User: The target is a YCII-related domain protein from unclassified Syntrophaceae.

Target sequence: MVIITSRYTKPLEVIDSLLAEHRAFLAEHYRQSKFIVSGPQNPRVGGAILATVGIDEAREIMKKDPFTVHGAAEYSFIEFTPGSHDPRFACFLK

Starting nanobody, numbered sequentially: DVQLQESGGGLVQAGGSLRLSCAASGSLDDFGMLGWWRQAPGKEREFVARIANDGSTLLADSVKGRFTISIDSAENTLALQMNRLKPEDTAVYYCFAFLTRFYWGQGTQVTVSS

Folding the sequences together gives this model.
């Protein structure tokens, strides 16, 4: 399981202009059962994604993100193995 | 919004079998995962089984080896085959679909008598 975080490298006006394409990219990876949850950081300096895939696949996926394609964000990846979970999270495990 | 409707619930003797079905108003292929949760009287809702878009399955330990989850693509239905039923399996069973949020059916009652 991978935590993906981003830092925006362009003004929020540019980020906002790409949101529709970014959301389409997210939706496809939710449909493939590769993303669990995503959203903006608070404060809004970047975003976060929780992914079911391994770190190498997560890196390949994020190359296709419109934010990456337009040079508007940089991503960091933390791979971890779920040790414990809330029972309501059970369907997202492998 | 997707509408989900369960069917196939009922009363069965312990050791018996039931097959639950879940019909959807939209294509089941549009979701990242599909599955079943259940709620027994006085208990919290409990995970039962899910099937992901890639065909991978996960079953709760309490039903592993007894229940099977599948998709009938021709009928656009999700199924739960329940074998060797126990009184502990008595619950309302809810179909779900997940993309970025959960969609739930209304539930179907399964009662297993000893």
């Amino acid at each position: 399981m991978v935590i993906i975080t981003s830092r925006y490298t362009k003004p929020l006006e540019v980020i906002d202009s790409l949101l529709a394409e970014h959301r389409a990219f997210l939706a496809e990876h939710y449909r493939q059962s590769k993303f669990i949850v995503s959203g903006p950081q608070n404060p809004r300096v970047g975003g976060a994604i929780l992914a079911t895939v391994g770190i190498d696949e997560a890196r390949e996926i994020m190359k296709k993100d419109p934010f990456t394609v337009h040079g508007a964000a940089e991503y960091s990846f933390i791979e971890f193995t779920p040790g414990s979970h809330d029972p309501r999270f059970a369907c997202f495990l492998k | 919004d997707v509408q989900l409707q369960e069917s196939g619930g009922g009363l069965v003797q312990a050791g018996g079998s039931l097959r639950l079905s879940c019909a959807a108003s939209g294509s089941l292929d549009d979701f990242g995962m599909l599955g079943w949760w259940r709620q027994a009287p006085g208990k919290e809702r409990e995970f039962v089984a899910r099937i992901a878009n890639d065909g991978s399955t996960l079953l709760a330990d309490s039903v592993k080896g007894r229940f099977t989850i599948s998709i009938d693509s021709a009928e656009n239905t999700l199924a739960l085959q329940m074998n060797r039923l126990k009184p502990e399996d008595t619950a309302v069973y809810y179909c779900f679909a997940f993309l970025t949020r959960f969609y739930w059916g209304q539930g179907t009652q399964v009662t297993v008598s000893s």

Reply: The structures and binding effects discussed here may be plausible, but all are computed and none is measured.

User: What does M33→F do in the binder's CDR1?

Reply: Predicted affinity is higher, and this becomes the working design. Methionine lies against target C91 and F92. Phenylalanine keeps F92 and trades C91 for S33 and I36, while binder G32 and N53 gain hydrogen bonds to target S33. The broad ring probably fills this partly hydrophobic site better and settles the nearby loops.

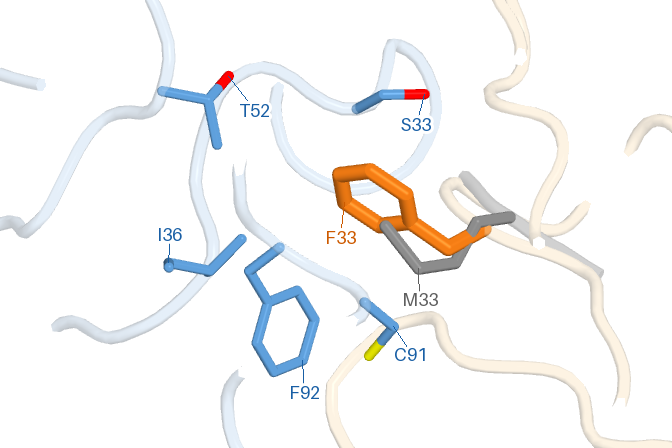
M33→F beside target S33, I36, C91 and F92, with the old side chain gray, the new one orange and target residues blue. In every panel, a dashed line is a polar contact in that particular model; only those that persist from model to model count as bonds in the text.

User: What about G32→I, next door?

Reply: Predicted affinity is much lower, so glycine stays. Its backbone hydrogen-bonds to target S33, whereas the isoleucine design has no reliable binding pose. A branched side chain may not fit here, or the loop may need a backbone shape that glycine adopts more easily.

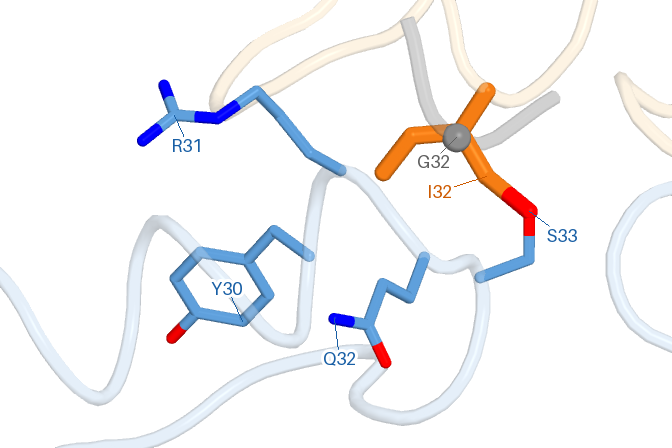
G32→I near target Y30, R31, Q32 and S33.

User: And G32→S/L99→S?

Reply: The pair gives much lower predicted affinity and is dropped. Binder G32 bonds to target S33, and L99 in CDR3 rests on target Y30 and R31, but with both serines no dependable complex emerges. The previous design makes position 32 a suspect, though this pair cannot separate the effects.

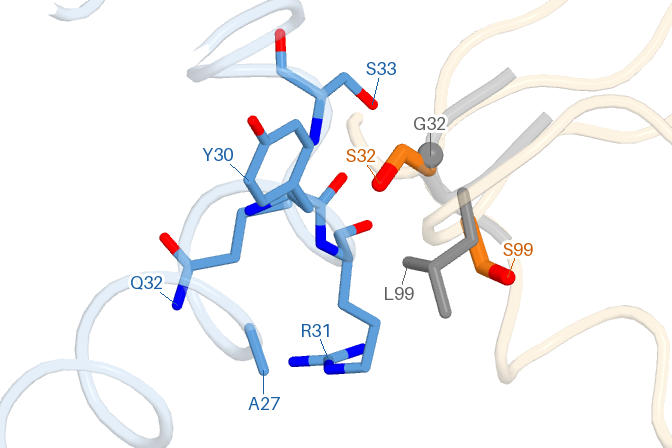
G32→S/L99→S laid onto the earlier pose, near target Y30, R31 and S33.

User: How does R50→E/F96→H fare?

Reply: Far lower predicted affinity rules it out. In the working design, R50 in CDR2 hydrogen-bonds to the backbone of target C91 and L93, and both R50 and F96 in CDR3 pack against C91. The substituted binder sits differently, with E50 forming a salt bridge to target R23 and H96 grazing it. Glutamate cannot donate arginine's hydrogen bonds, which may help explain the move.

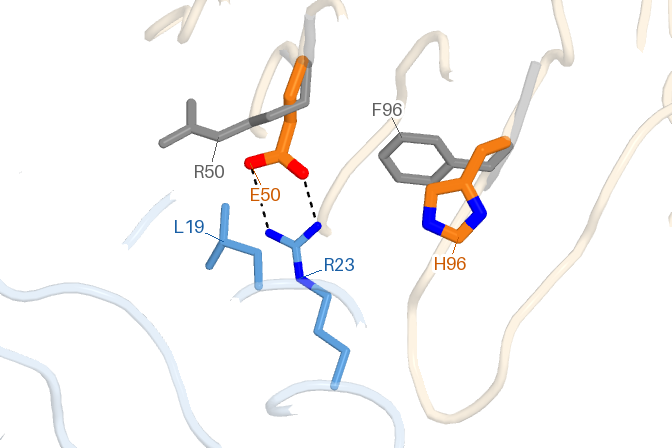
R50→E/F96→H near target L19 and R23, with the old binder laid onto the new pose.

User: What happens with F33→I?

Reply: Predicted affinity is much lower, and F33 remains. Of the ring's target partners, S33, I36 and F92, isoleucine reaches only F92. Binder N53 also loses its bond to target S33, and binder F98 leaves I36. Hydrophobicity alone seems insufficient without the ring's reach.

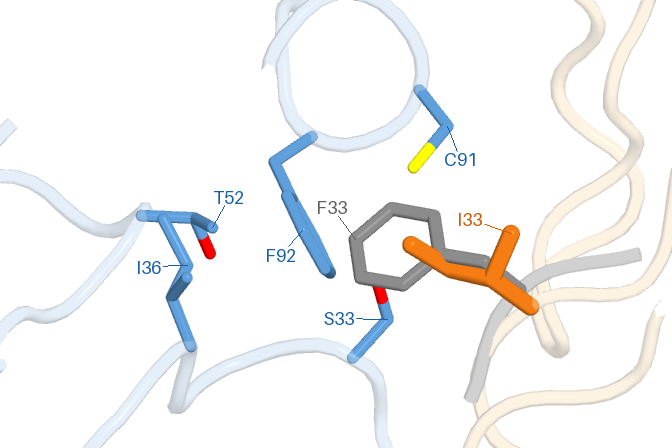
F33→I among target S33, I36, C91 and F92.

User: What comes of L34→T/D54→Q?

Reply: This design has higher predicted affinity, and both substitutions carry forward. Neither residue at CDR1 position 34 makes lasting target contact. In CDR2, D54 only brushes target S33, while the longer, neutral glutamine packs against target Q32. Framework W37 gains target C91, although binder G32 loses its bond to S33 and binder L58 leaves L93. The Q32 contact may help, but an indirect effect of T34 is also possible.

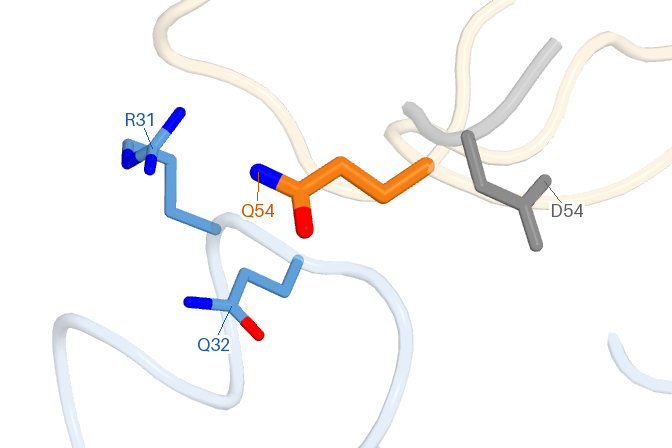
D54→Q beside target R31 and Q32.

User: What does L99→G do?

Reply: Predicted affinity is about the same, so the working design keeps leucine. Its packing on target Y30 and R31 shrinks to a faint touch of Y30. Meanwhile, binder F98 picks up Y30, and the backbones of binder G32 and Q54 bond to target S33, perhaps compensating.

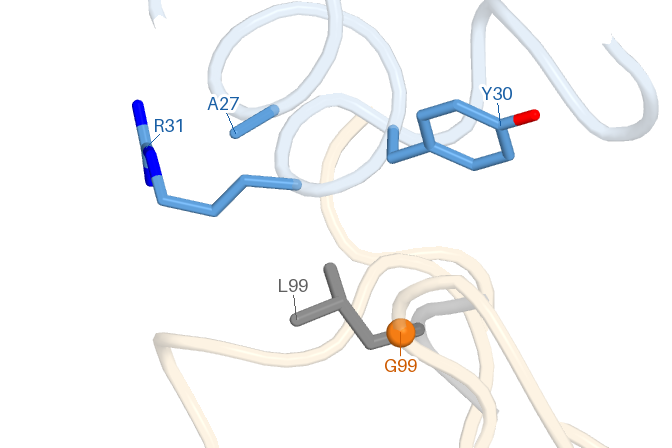
L99→G near target A27, Y30 and R31.

User: How about L58→K/L99→S?

Reply: With these, predicted affinity is higher, making this the working design. In CDR2, L58 simply rests on target K94. Lysine packs along L93 and K94 and hydrogen-bonds to the backbone of A90 and L93, where a helix gives way to a loop. Exposed carbonyls there should suit its amine. S99 only skims target Y30 and R31, and binder F98 gains Y30. Lysine is the likelier contributor, though it is not tested alone.

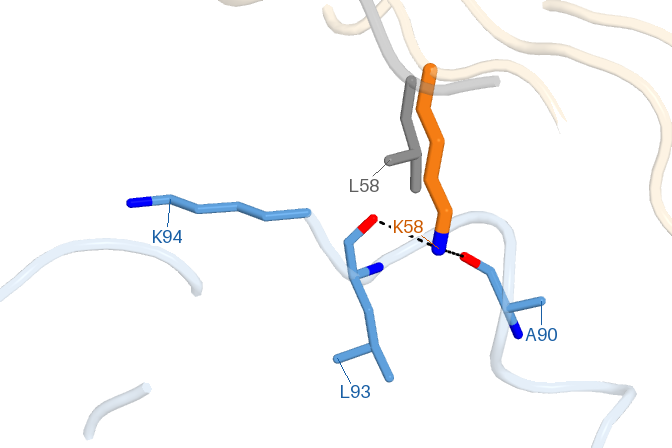
L58→K beside target A90, L93 and K94.

User: And F102→Y in CDR3?

Reply: Predicted affinity is far lower, so F102 stays. Phenylalanine packs against target C91 and F92, but tyrosine yields no trustworthy pose. Its added hydroxyl may be crowded or lack a partner in this hydrophobic patch.

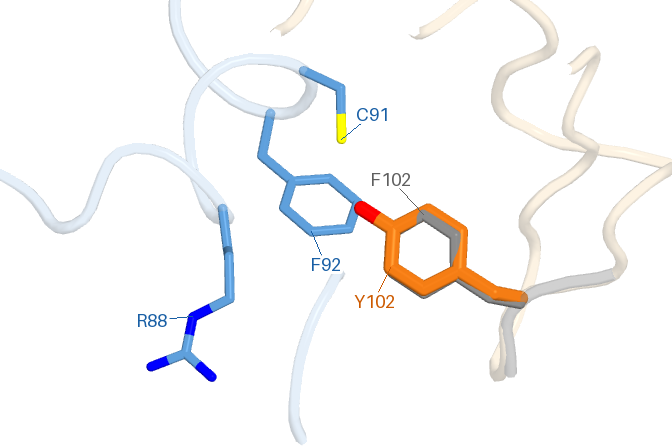
F102→Y laid onto the earlier pose, near target R88, C91 and F92.

User: What is the effect of D30→S in CDR1?

Reply: There is no real change in predicted affinity, and D30 is kept. Both residues only graze target R31, so this negative charge appears to contribute little.

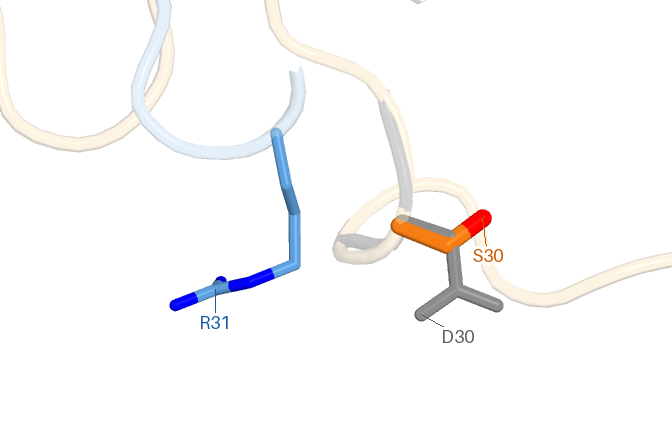
D30→S beside target R31.

User: What about F33→Y?

Reply: Predicted affinity holds about level, and phenylalanine remains. Tyrosine preserves the packing on target S33, I36 and F92 and adds a hydrogen bond to the S33 backbone. The ring seems to be what matters, with the new bond perhaps just repaying the cost of taking a hydroxyl out of water.

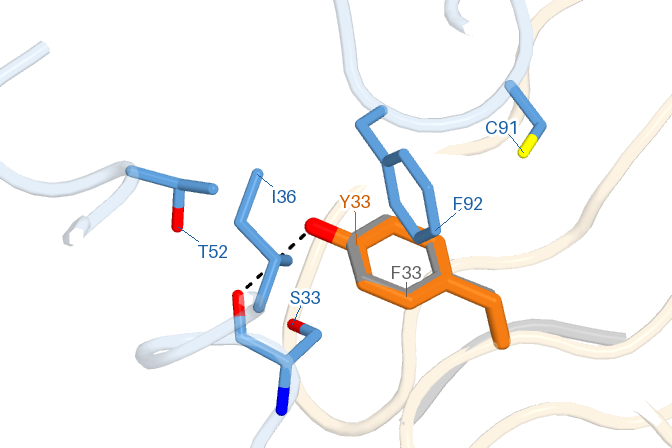
F33→Y among target S33, I36, C91 and F92.

User: How does R50→F/K58→Y turn out?

Reply: It has much lower predicted affinity and is set aside. Together, binder R50 and K58 hydrogen-bond to the backbone of target A90, C91 and L93. With the aromatic pair, no convincing pose forms, plausibly because stiff, neutral rings cannot replace flexible, charged donors.

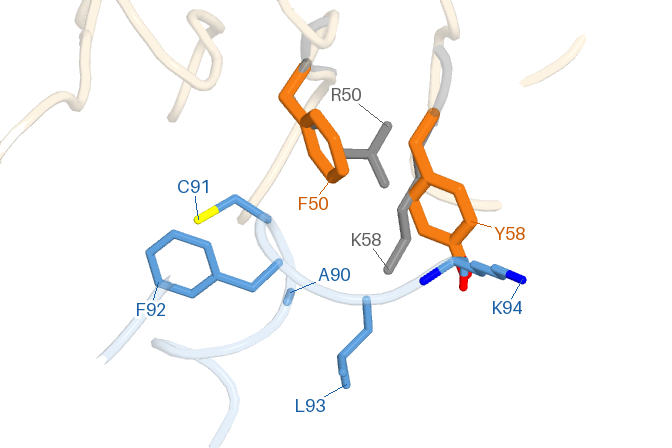
R50→F/K58→Y laid onto the earlier pose, along target A90 through K94.

User: And F33→M/Q54→N?

Reply: Predicted affinity is much lower, so neither is adopted. Methionine returns to target C91 and F92, giving up S33 and I36, and the shorter asparagine loses target Q32. Binder W37, N53 and F98 also lose contacts. This fits the earlier preference for a ring at 33, though position 54 may share the cost.

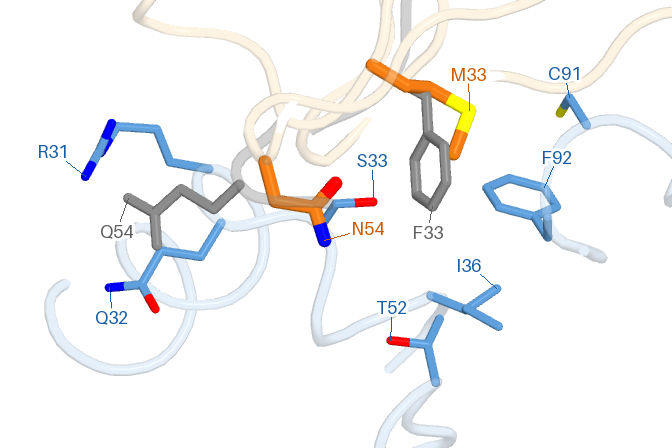
F33→M/Q54→N near target Q32, S33, I36, C91 and F92.

User: What does K58→Y/S99→N give?

Reply: Far lower predicted affinity, leaving the working design as it is. Tyrosine still lies against target L93 and K94 but lacks lysine's bonds to the A90 and L93 backbone. N99, like serine, only skims target Y30 and R31, along with A27. The lost bonds are the likelier cause.

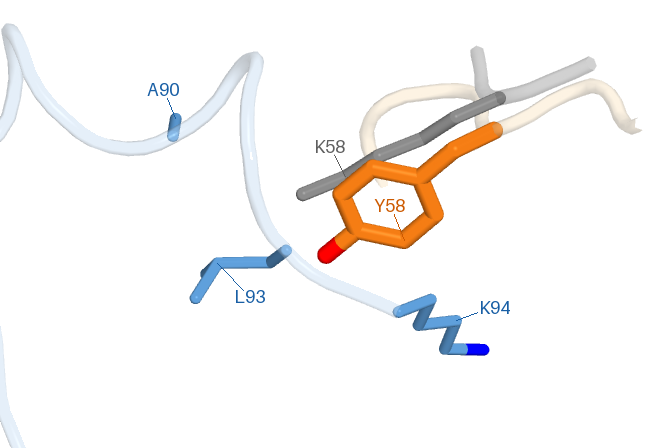
K58→Y beside target A90, L93 and K94.

User: What about G32→D/R50→M?

Reply: Here predicted affinity is much lower, and both are discarded. Binder G32 sits lightly against target Y30, R31 and S33, while R50 bonds to the C91 and L93 backbone. The new design has no reliable pose. Aspartate may strain the loop and methionine cannot donate those bonds, so either could be responsible.

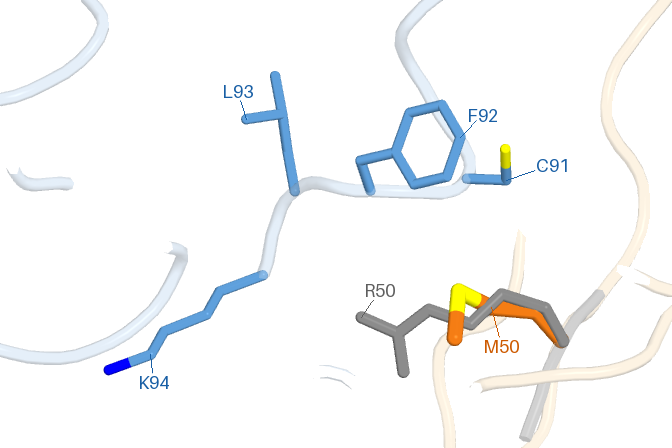
R50→M laid onto the earlier pose, along target C91 through K94.

User: How does D30→G/G32→F do?

Reply: Predicted affinity is far lower, so the pair is dropped. The original residues touch the target only lightly, around R31, yet the replacements leave no credible pose. Since position 30 tolerates serine and every design replacing G32 fares poorly, the phenylalanine is the stronger suspect.

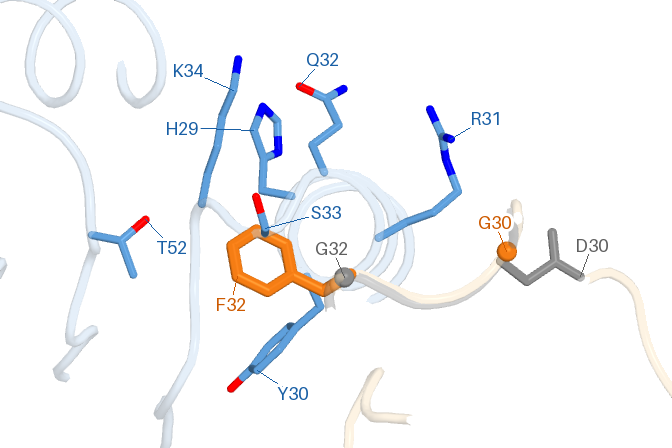
D30→G/G32→F laid onto the earlier pose, near target H29 through K34 and T52.

User: And F33→I/K58→L?

Reply: Much lower predicted affinity keeps F33 and K58 in place. Isoleucine contacts target C91 and F92 but misses S33 and I36. Leucine retains target L93 without K94 or the backbone bonds. Binder F98 also leaves Y30 and I36, and N53 loses its bond to S33. Isoleucine is costly alone in an earlier design, so leucine's share is unclear.

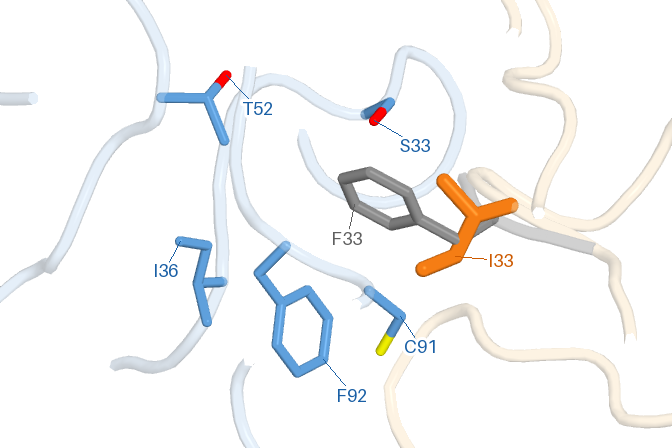
F33→I near target S33, I36, C91 and F92.

User: What happens with N53→L in CDR2?

Reply: Predicted affinity is lower, and asparagine stays. Leucine still packs on target R31 and keeps the backbone bond to S33, but loses Q32 and the hydrogen bond to the R31 backbone. Binder G32 regains its bond to S33, apparently without making up the difference. This polar helix end seems to prefer an amide.

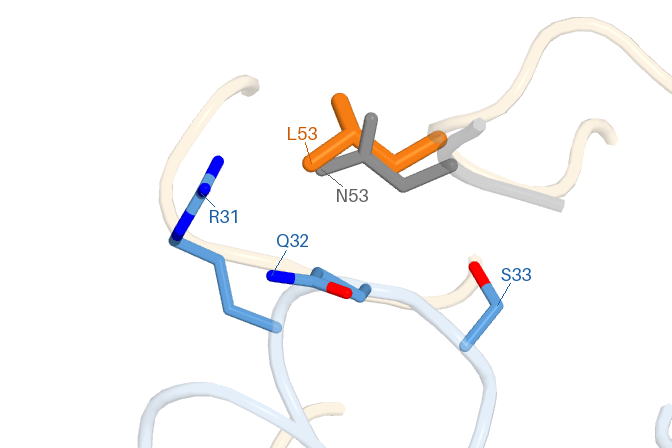
N53→L beside target R31, Q32 and S33.

User: What does R50→K do?

Reply: Predicted affinity is much lower, so arginine remains. It packs on target C91 and bonds to the C91 and L93 backbone, whereas lysine gives no dependable pose. Positive charge alone seems inadequate, and arginine's longer reach and flat group of donors probably matter.

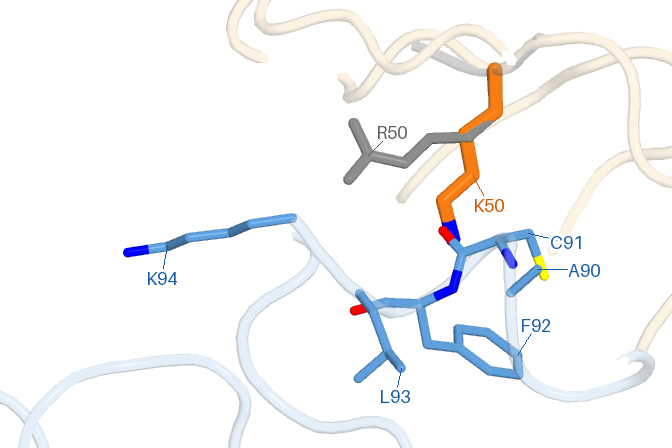
R50→K laid onto the earlier pose, along target A90 through K94.

User: Which design is best overall?

Reply: The working design, carrying M33→F/L34→T/D54→Q/L58→K/L99→S. Its predicted affinity is much higher than the starting nanobody's, and its interface is modelled with confidence.

Its sequence: DVQLQESGGGLVQAGGSLRLSCAASGSLDDFGFTGWWRQAPGKEREFVARIANQGSTKLADSVKGRFTISIDSAENTLALQMNRLKPEDTAVYYCFAFSTRFYWGQGTQVTVSS

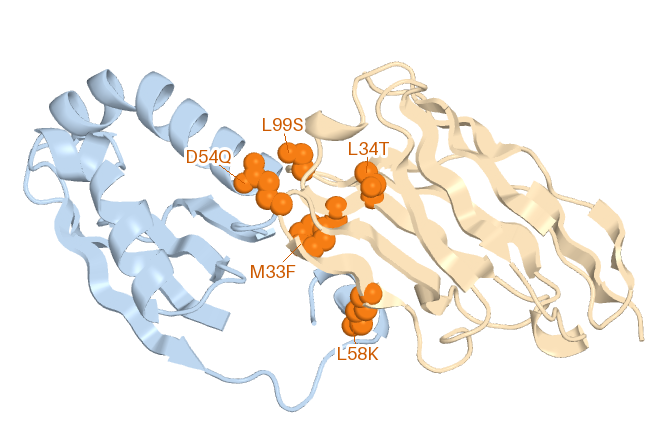
The whole final complex, with the target pale blue, the binder pale orange and side chains that differ from the start as orange spheres.

User: What does this target want from a binder?

Reply: The predictions favor aromatic packing flanked by hydrogen bonds to the target's backbone. Binder position 33 needs phenylalanine or tyrosine to span target S33, I36 and F92. Binder W37, F47, F96, F98 and F102 cover the helix bearing target R88, A90, C91 and F92, with F98 also reaching Y30 and I36.

On one flank, the backbone of target A90, C91 and L93 favors arginine at binder position 50 and probably lysine at 58. On the other, target R31, Q32 and S33 suit asparagine at 53 and possibly glutamine at 54. Binder D29 forms a salt bridge with R31 and T100 rests on Y30, though neither is tested.

Binder positions 30 and 99 appear more forgiving. The predictions argue against replacing G32 or R50, putting isoleucine or methionine at 33, adding a hydroxyl to F102, or trading the hydrogen bonds at 53 and 58 for packing alone.